Mutating an antibody Fv against an enoyl-CoA hydratase/isomerase family protein

The target was an enoyl-CoA hydratase/isomerase family protein from a Pseudomonadales bacterium, possibly just one domain of it. The site consisted mostly of loops rich in charged residues, with some strand and helix alongside.

Target sequence: MPSRRRTGCRVSRPSGGPPTRPPVVAALERYAINGGAALALAADLLVAGETAFLQVGEVKQGMAAPYNMAWLRLRHSESTAAQLTLTGRRFPGSELTSLGIAYEAVSDDHVVTAARELVEELAAYPDGALARLKTLLRAYHDIPAADWFDRATRHPGPRVKPRAVV

Starting Fv, heavy chain (HC) and light chain (LC): VH: EVQLVQSGPELKKPGASVKVSCKASGYTFTKFNVNWVRQAPGQGLEWMGWIFPRTGETTYADDFKGRFVFSLDTSVSTAYLQISSLKAEDTAVYYCERLTVDSNWGQGTLVTVSS VL: DIQVTQSPSSLSASVGDRVTITCITSTDIEERLNWYQQKPGKVPKLLISGASTLQPGVPSRFSGSGSGTDFTLTISSLQPEDVATYYCLQYYSSPKTFGQGTKVEIK

Predicted structure:
């Protein structure tokens, strides 16, 4: 078998928190591409390797990215979502921090360690505080998150080619 | 602007020791490895290893286990390479480097070992 | 440890020629390979990161390709200022490994 590509994204939660909705921390060690990018974009906090990258490249195959778009639109500006989804290019950890998608970037060798330390720091806060904050982060959406995902997957839009503007 | 500024050239005799410094600026020193790279005269680049400033963790390539020791002073954002029991074949330029998508290199430190 | 075999060790070509430099790794490193240019007396300069991403300010005649174990640096039209030694570096795992280098000269 030729070598197979694997996603390098792990997801962790703080232990010992209340049962409601604890924060989710993801560790992007190597890459997260297309469908795999959704794990990184779904995290409440993302720790990325400096040379790790995220790519929403469905556009290069003439496809929409409804799940990735839904996550990006729930958490980030339309401009940020457009940069990832319309260009289809790779965004390394340093650029992800500048976009506000990654909480921090560290050397690739230390992503899991940094993510684990962050999880431990969060787990030490008073019970229920983070879950309440996460609830508030979602409270100001005009449309419930589940409904947004449902809309994005039902109506991905027509396939059209971009026109050249030059 | 990210900068790695190294100490000046060294002339040493066999059996002596040398300590090369690499002062970092323009980034959070504790988030990224400092890599060390050797280049003997007329030769290629050799990756020596890294040190991680947050924890002090090190990794050395096999040829550099022993006489080569990485260390830090995080209070001044500086990494050090110490070479003990110097040999003539240690004559080289030693670079510090932050491996990133942008790649930042120190200017290099020439260490000359001659009798 | 990941072995990196770079070829050729040297080459001589005319201005305008297409130049190809190859690095082959002993195991799958995905696309975690950089290409560096080192001119005499200068520090190495990153040309291409992640096998194929051209760095800002690097001329478009430089390109990188490959994934897995086979990687290529191409100079589509060699220029006099491209006289240098070129190195690949795998950074998939420690110890990181440089290729042996390729010295490029003009005929």
């Amino acid at each position: 078998m030729p070598s197979r590509r694997r996603t390098g994204c792990r997801v962790s939660r703080p232990s010992g928190g209340p049962p409601t909705r604890p924060p989710v921390v993801a560790a992007l060690e190597r890459y997260a591409i297309n469908g795999g990018a959704a794990l990184a974009l779904a995290a409440d906090l993302l720790v990325a390797g400096e040379t790790a990258f995220l790519q929403v490249g469905e556009v290069k195959q003439g496809m929409a990215a409804p799940y990735n778009m839904a996550w990006l639109r729930l958490r980030h500006s339309e401009s940020t979502a457009a940069q990832l989804t319309l260009t289809g290019r790779r965004f390394p950890g340093s650029e992800l921090t500048s976009l506000g998608i990654a909480y921090e970037a560290v050397s690739d060798d230390h992503v899991v360690t940094a993510a684990r330390e962050l999880v431990e720091e969060l787990a030490a806060y008073p019970d229920g505080a983070l879950a309440r904050l996460k609830t508030l982060l979602r409270a100001y959406h005009d449309i419930p998150a589940a409904d947004w995902f449902d809309r994005a997957t039902r109506h991905p839009g027509p396939r059209v080619k971009p026109r050249a503007v030059v | 602007e990210v900068q790695l500024v190294q100490s000046g050239p060294e002339l040493k005799k066999p059996g002596a020791s040398v300590k090369v410094s690499c002062k970092a600026s323009g980034y959070t020193f504790t988030k990224f490895n400092v890599n060390w790279v050797r280049q003997a005269p007329g030769q290629g680049l050799e990756w020596m290893g890294w040190i991680f400033p947050r924890t002090g963790e090190t990794t050395y390539a096999d040829d550099f286990k022993g006489r080569f020791v990485f260390s830090l002073d995080t209070s001044v954002s500086t990494a050090y390479l110490q070479i003990s029991s110097l040999k003539a074949e240690d004559t080289a330029v030693y670079y510090c480097e932050r491996l990133t998508v942008d790649s930042n290199w120190g200017q290099g430190t020439l260490v000359t070992v001659s009798s | 440890d990941i072995q990196v075999t770079q070829s050729p060790s040297s080459l001589s070509a005319s201005v305008g020629d297409r130049v190809t430099i190859t690095c082959i790794t002993s195991t799958d490193i995905e696309e975690r390979l950089n290409w560096y240019q080192q001119k005499p007396g200068k520090v190495p300069k990153l040309l291409i990161s992640g096998a194929s991403t051209l760095q800002p300010g690097v001329p478009s005649r430089f390109s990188g390709s490959g994934s897995g174990t086979d990687f290529t640096l191409t100079i589509s039209s060699l220029q006099p200022e491209d006289v240098a030694t070129y190195y690949c570096l795998q950074y998939y795992s420690s110890p990181k490994t440089f290729g042996q280098g390729t010295k490029v000269e003009i005929k």

All structures and effects on binding came from computation, not measurement. Numbering is sequential along each chain rather than by an antibody scheme. Each round made one mutation in the parent, the best design so far.

Round 1 changed LC Y to H at position 92, where the tyrosine rested against target R30. Predicted affinity held about level, and the parent stayed. Histidine only grazed R30, suggesting that this packing contributed little.

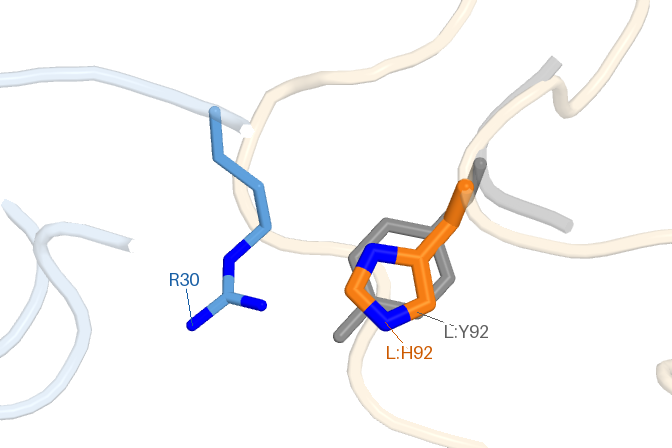
LC Y to H at position 92 beside target R30, with the old side chain gray, the new one orange and target residues blue. Only one of the repeated predictions is pictured each time, with dashes for its possible hydrogen bonds; only those that persist from model to model count as bonds in the text.

Round 2 changed LC E to R at position 31, whose glutamate formed a salt bridge with target R90. Predicted binding was essentially unchanged, and the mutation was not kept. Arginine put a positive charge near R90, so the pairing probably mattered little, as is common for salt bridges exposed to water.

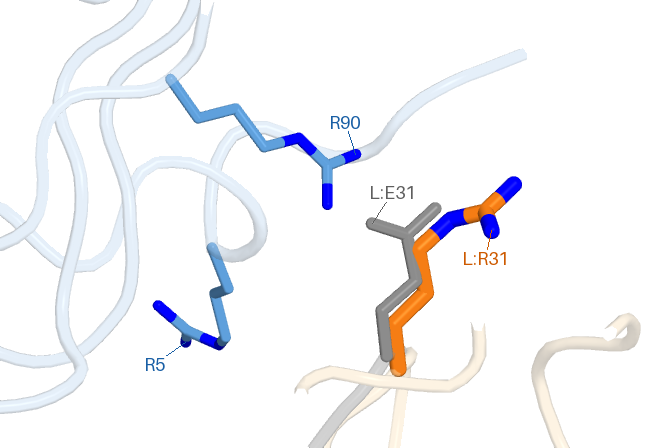
LC E to R at position 31, with target R5 and R90.

In round 3, HC F to L at position 52 replaced a ring that lay against target H110. Predicted affinity fell sharply, and phenylalanine stayed. No reliable bound structure emerged, so I can only infer that leucine was a poor substitute for a flat aromatic face against histidine.

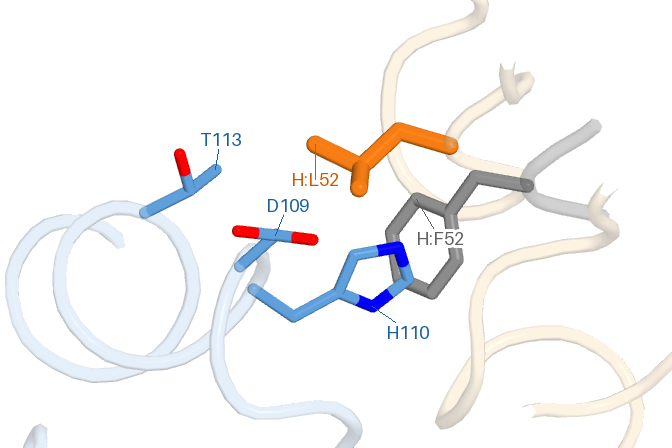
HC F to L at position 52, with target D109, H110 and T113.

Round 4 tried HC V to L at position 101, where valine contacted target T51 and P92. This was predicted to improve binding and became the parent. Leucine touched the same residues, while LC R32 gained a hydrogen bond to the target T51 backbone. The longer nonpolar side chain may have filled the space better.

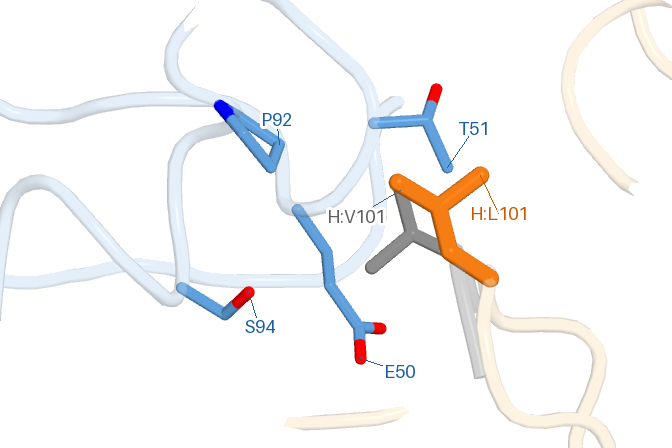
HC V to L at position 101, with target E50, T51, P92 and S94.

Round 5 changed LC R to Y at position 32. The arginine hydrogen-bonded to the backbones of target R30 and T51 and to the T51 side chain, formed a salt bridge with target D108, and lay against R30 despite their like charges. Predicted affinity fell steeply, so the parent stood. Tyrosine kept the packing and backbone bond with R30 but lost the T51 and D108 interactions, and LC E30 lost contact with target Y31. It apparently could not replace arginine's ability to reach several acceptors at once.

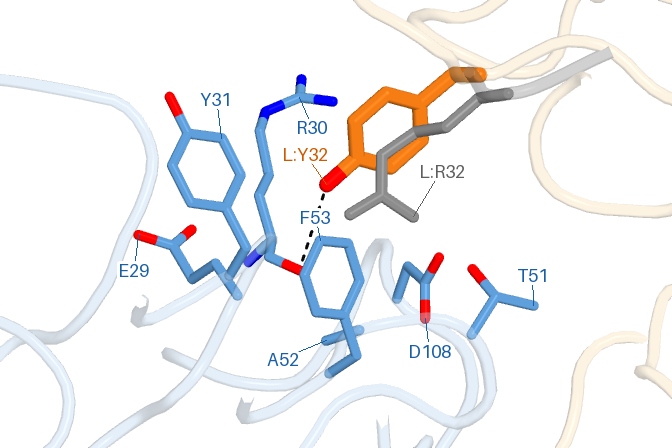
LC R to Y at position 32, with target residues including R30, Y31, T51 and D108.

Round 6 made HC N to L at position 33. The asparagine sat against target S107, shared a backbone hydrogen bond with it, and hydrogen-bonded to target D109 and H110. The mutation was predicted to impair binding severely and was dropped. The complex could not be modelled with confidence, but leucine is similar in size and lacks the amide, which points to lost hydrogen bonds.

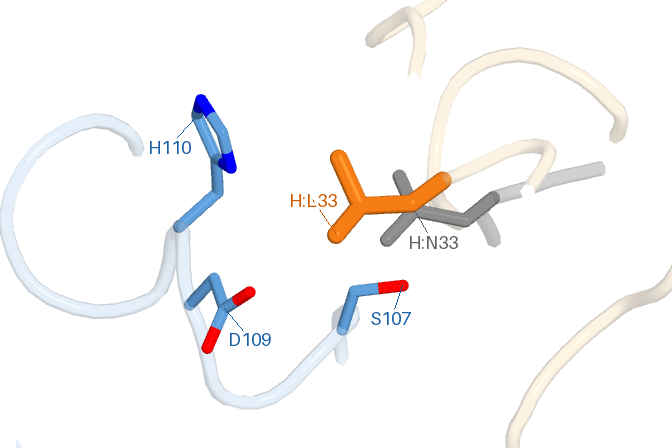
HC N to L at position 33, with target S107, D109 and H110.

Round 7 changed LC D to Q at position 28, which had no consistent contact with the target. Predicted affinity hardly moved, and the parent was retained. Glutamine found no steady partner either, which probably explains the indifference.

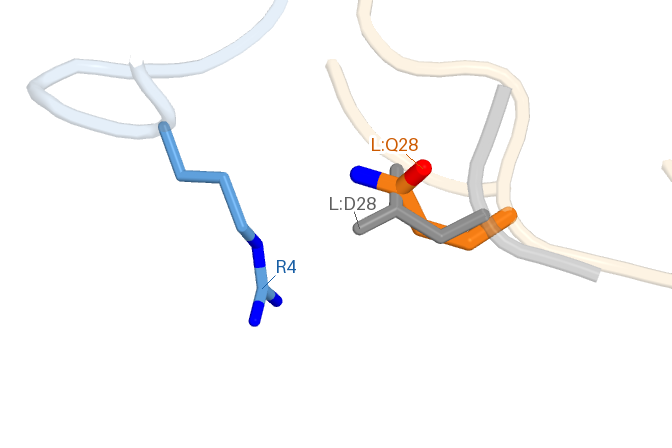
LC D to Q at position 28, with target R4.

In round 8, HC K to N at position 31 replaced a lysine whose only contact was a backbone-to-backbone hydrogen bond with target S107. Predicted affinity rose, and the mutation was carried forward. Asparagine kept that bond, added one to the target A105 backbone and settled against target V106. A short amide seemed to suit this strand, enough to outweigh the loss of a salt bridge between HC R54 and target E117.

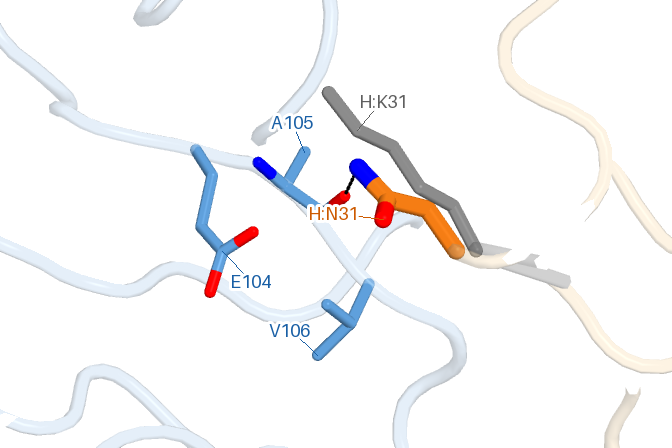
HC K to N at position 31, with target E104, A105 and V106.

Round 9 tried HC N to R at position 33, the asparagine that engaged target S107, D109 and H110. Predicted affinity fell a long way, and asparagine stayed. There was no trustworthy model of the complex to inspect. Arginine can donate hydrogen bonds and might have paired with D109, so together with round 6 this suggested a need for both compactness and polarity.

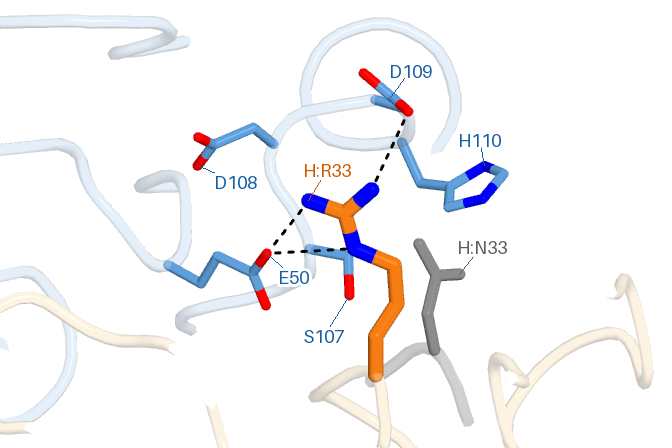
HC N to R at position 33, with target residues including S107, D109 and H110.

Round 10 changed HC N to D at position 31, where asparagine contacted target A105, V106 and S107. It was predicted to impair binding and was discarded. Aspartate kept the V106 and S107 contacts, lost the A105 backbone bond and brought a negative charge near target E104. Since the shapes are nearly identical, the missing donor, the repulsion or both were the likely cause.

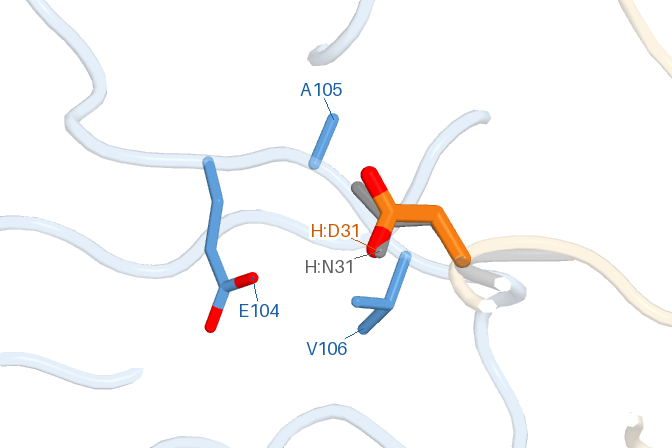
HC N to D at position 31, with target E104, A105 and V106.

Round 11 made HC L to G at position 99, where leucine only brushed target E50. Predicted affinity rose, making this the parent. Glycine hardly touched E50 either, but HC T100 traded its packing against E50 for a backbone hydrogen bond to it and came to rest on target T51. Salt bridges from HC R98 to target E50 and from LC K96 to target D109 were lost. The benefit was probably indirect, with glycine letting CDR-H3 settle differently.

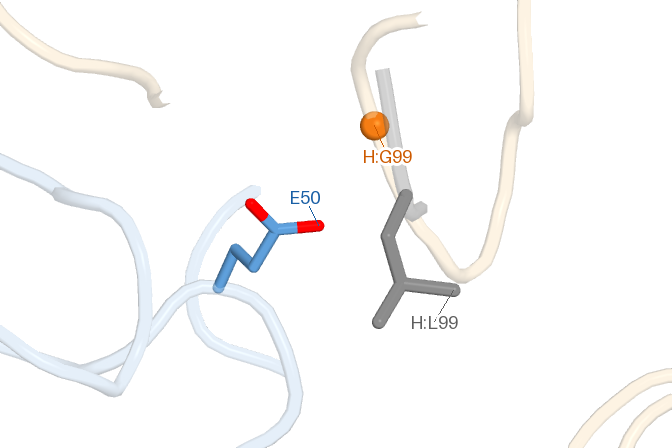
HC L to G at position 99, with target E50.

Round 12 changed HC L to N at position 101, where leucine lay against target T51 and P92. Predicted affinity fell, and leucine was kept. Asparagine still touched T51 and hydrogen-bonded to the target E50 backbone, but no longer contacted P92. Backbone hydrogen bonds between LC R32 and target T51 and between LC Y92 and target R30 also disappeared. Nonpolar contact with the proline seemed worth more than the new polar bond.

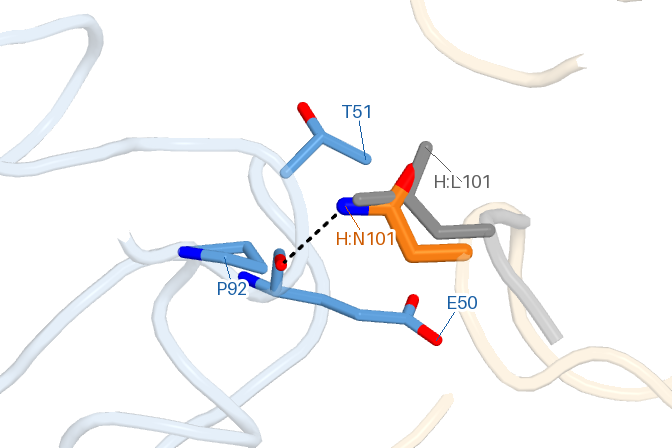
HC L to N at position 101, with target E50, T51 and P92.

In round 13, HC F to S at position 32 replaced a ring nestled against target E50, A105 and V106. The mutation was predicted to impair binding and was not adopted. Serine hydrogen-bonded to E50, and LC R32 regained a salt bridge with target D108 that had lapsed along the way. However, the ring's packing was gone, and HC T100 lost its backbone bond to E50 and its contact with target T51. The ring probably both filled space and supported CDR-H3.

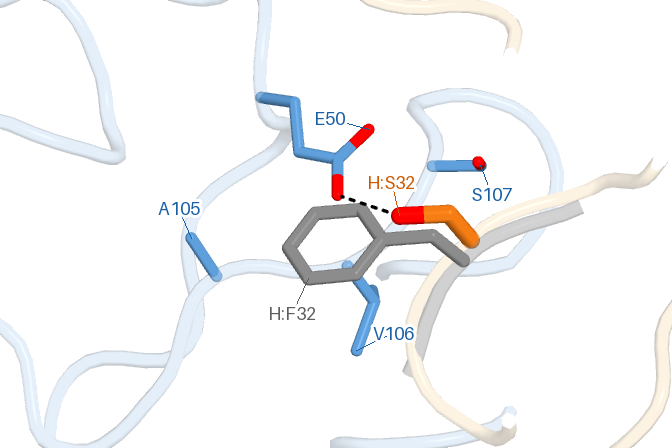
HC F to S at position 32, with target E50, A105, V106 and S107.

Round 14 tried HC L to I at position 101, again replacing the leucine on target T51 and P92. Predicted binding was about the same, so the parent remained. Isoleucine kept both contacts and added packing and a backbone hydrogen bond with target E50, while HC D102 gained hydrogen bonds with target E50 and S94. The contacts did not explain why these additions brought no gain.

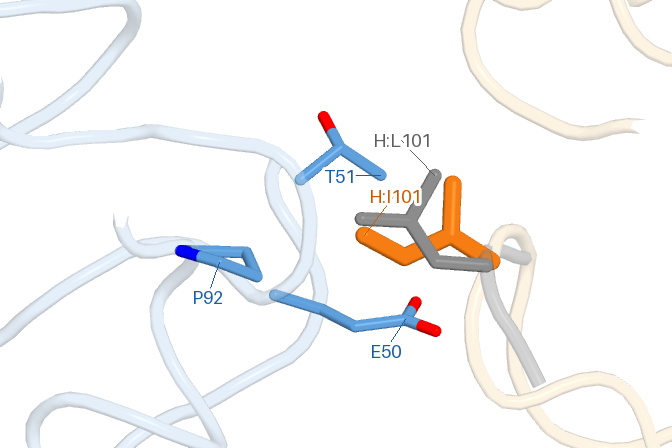
HC L to I at position 101, with target E50, T51 and P92.

Round 15 changed HC R to P at position 54, whose arginine by then formed a salt bridge with target E104. Predicted affinity fell drastically, and the mutation was rejected. No dependable binding arrangement was found. Proline removed the charge and may also have distorted CDR-H2, and this round could not separate the two effects.

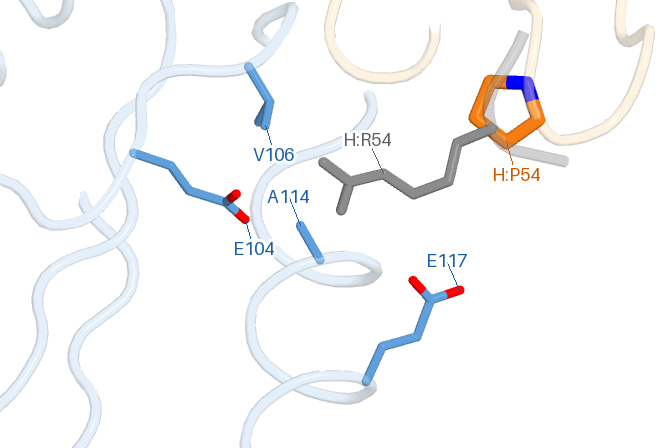
HC R to P at position 54, with target E104, V106, A114 and E117.

The best design carried three HC mutations: K to N at position 31, L to G at position 99 and V to L at position 101. Its predicted binding was far better than that of the starting Fv, and its interface was modelled with confidence.

Final sequence: VH: EVQLVQSGPELKKPGASVKVSCKASGYTFTNFNVNWVRQAPGQGLEWMGWIFPRTGETTYADDFKGRFVFSLDTSVSTAYLQISSLKAEDTAVYYCERGTLDSNWGQGTLVTVSS VL: DIQVTQSPSSLSASVGDRVTITCITSTDIEERLNWYQQKPGKVPKLLISGASTLQPGVPSRFSGSGSGTDFTLTISSLQPEDVATYYCLQYYSSPKTFGQGTKVEIK

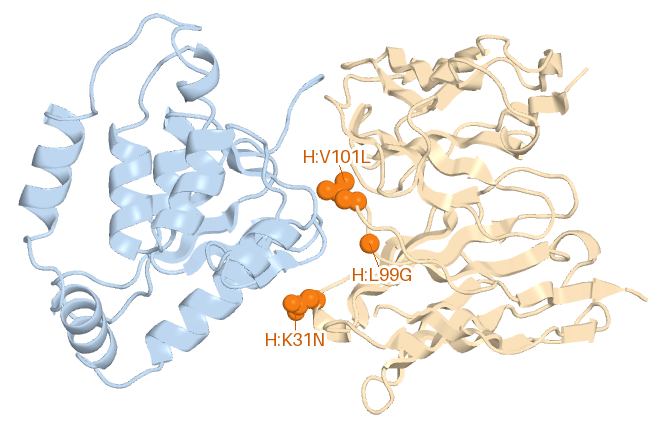
The final complex, with the target pale blue, the binder pale orange and side chains that differ from the start as orange spheres.

Overall, the predictions favored compact, neutral amides at HC 31 and 33, hydrogen-bonding along target A105 to H110, and aromatic rings at HC 32 and 52 against that same stretch. Around target E50, T51 and P92, they favored glycine at HC 99 and leucine or isoleucine at HC 101, with arginine at LC 32 linking target R30 and T51. HC W50 and LC Y91 also contacted the target but went untested, while LC 28, 31 and 92 tolerated the mutations tried.

The changes to avoid, by these predictions, were leucine or arginine at HC 33, an acid at HC 31 near target E104, loss of the rings at HC 32 or 52, a small polar residue at HC 101, tyrosine at LC 32 and proline in place of HC R54. Close packing and well-placed hydrogen bonds appeared to matter more than salt bridges, several of which were lost as predicted affinity rose.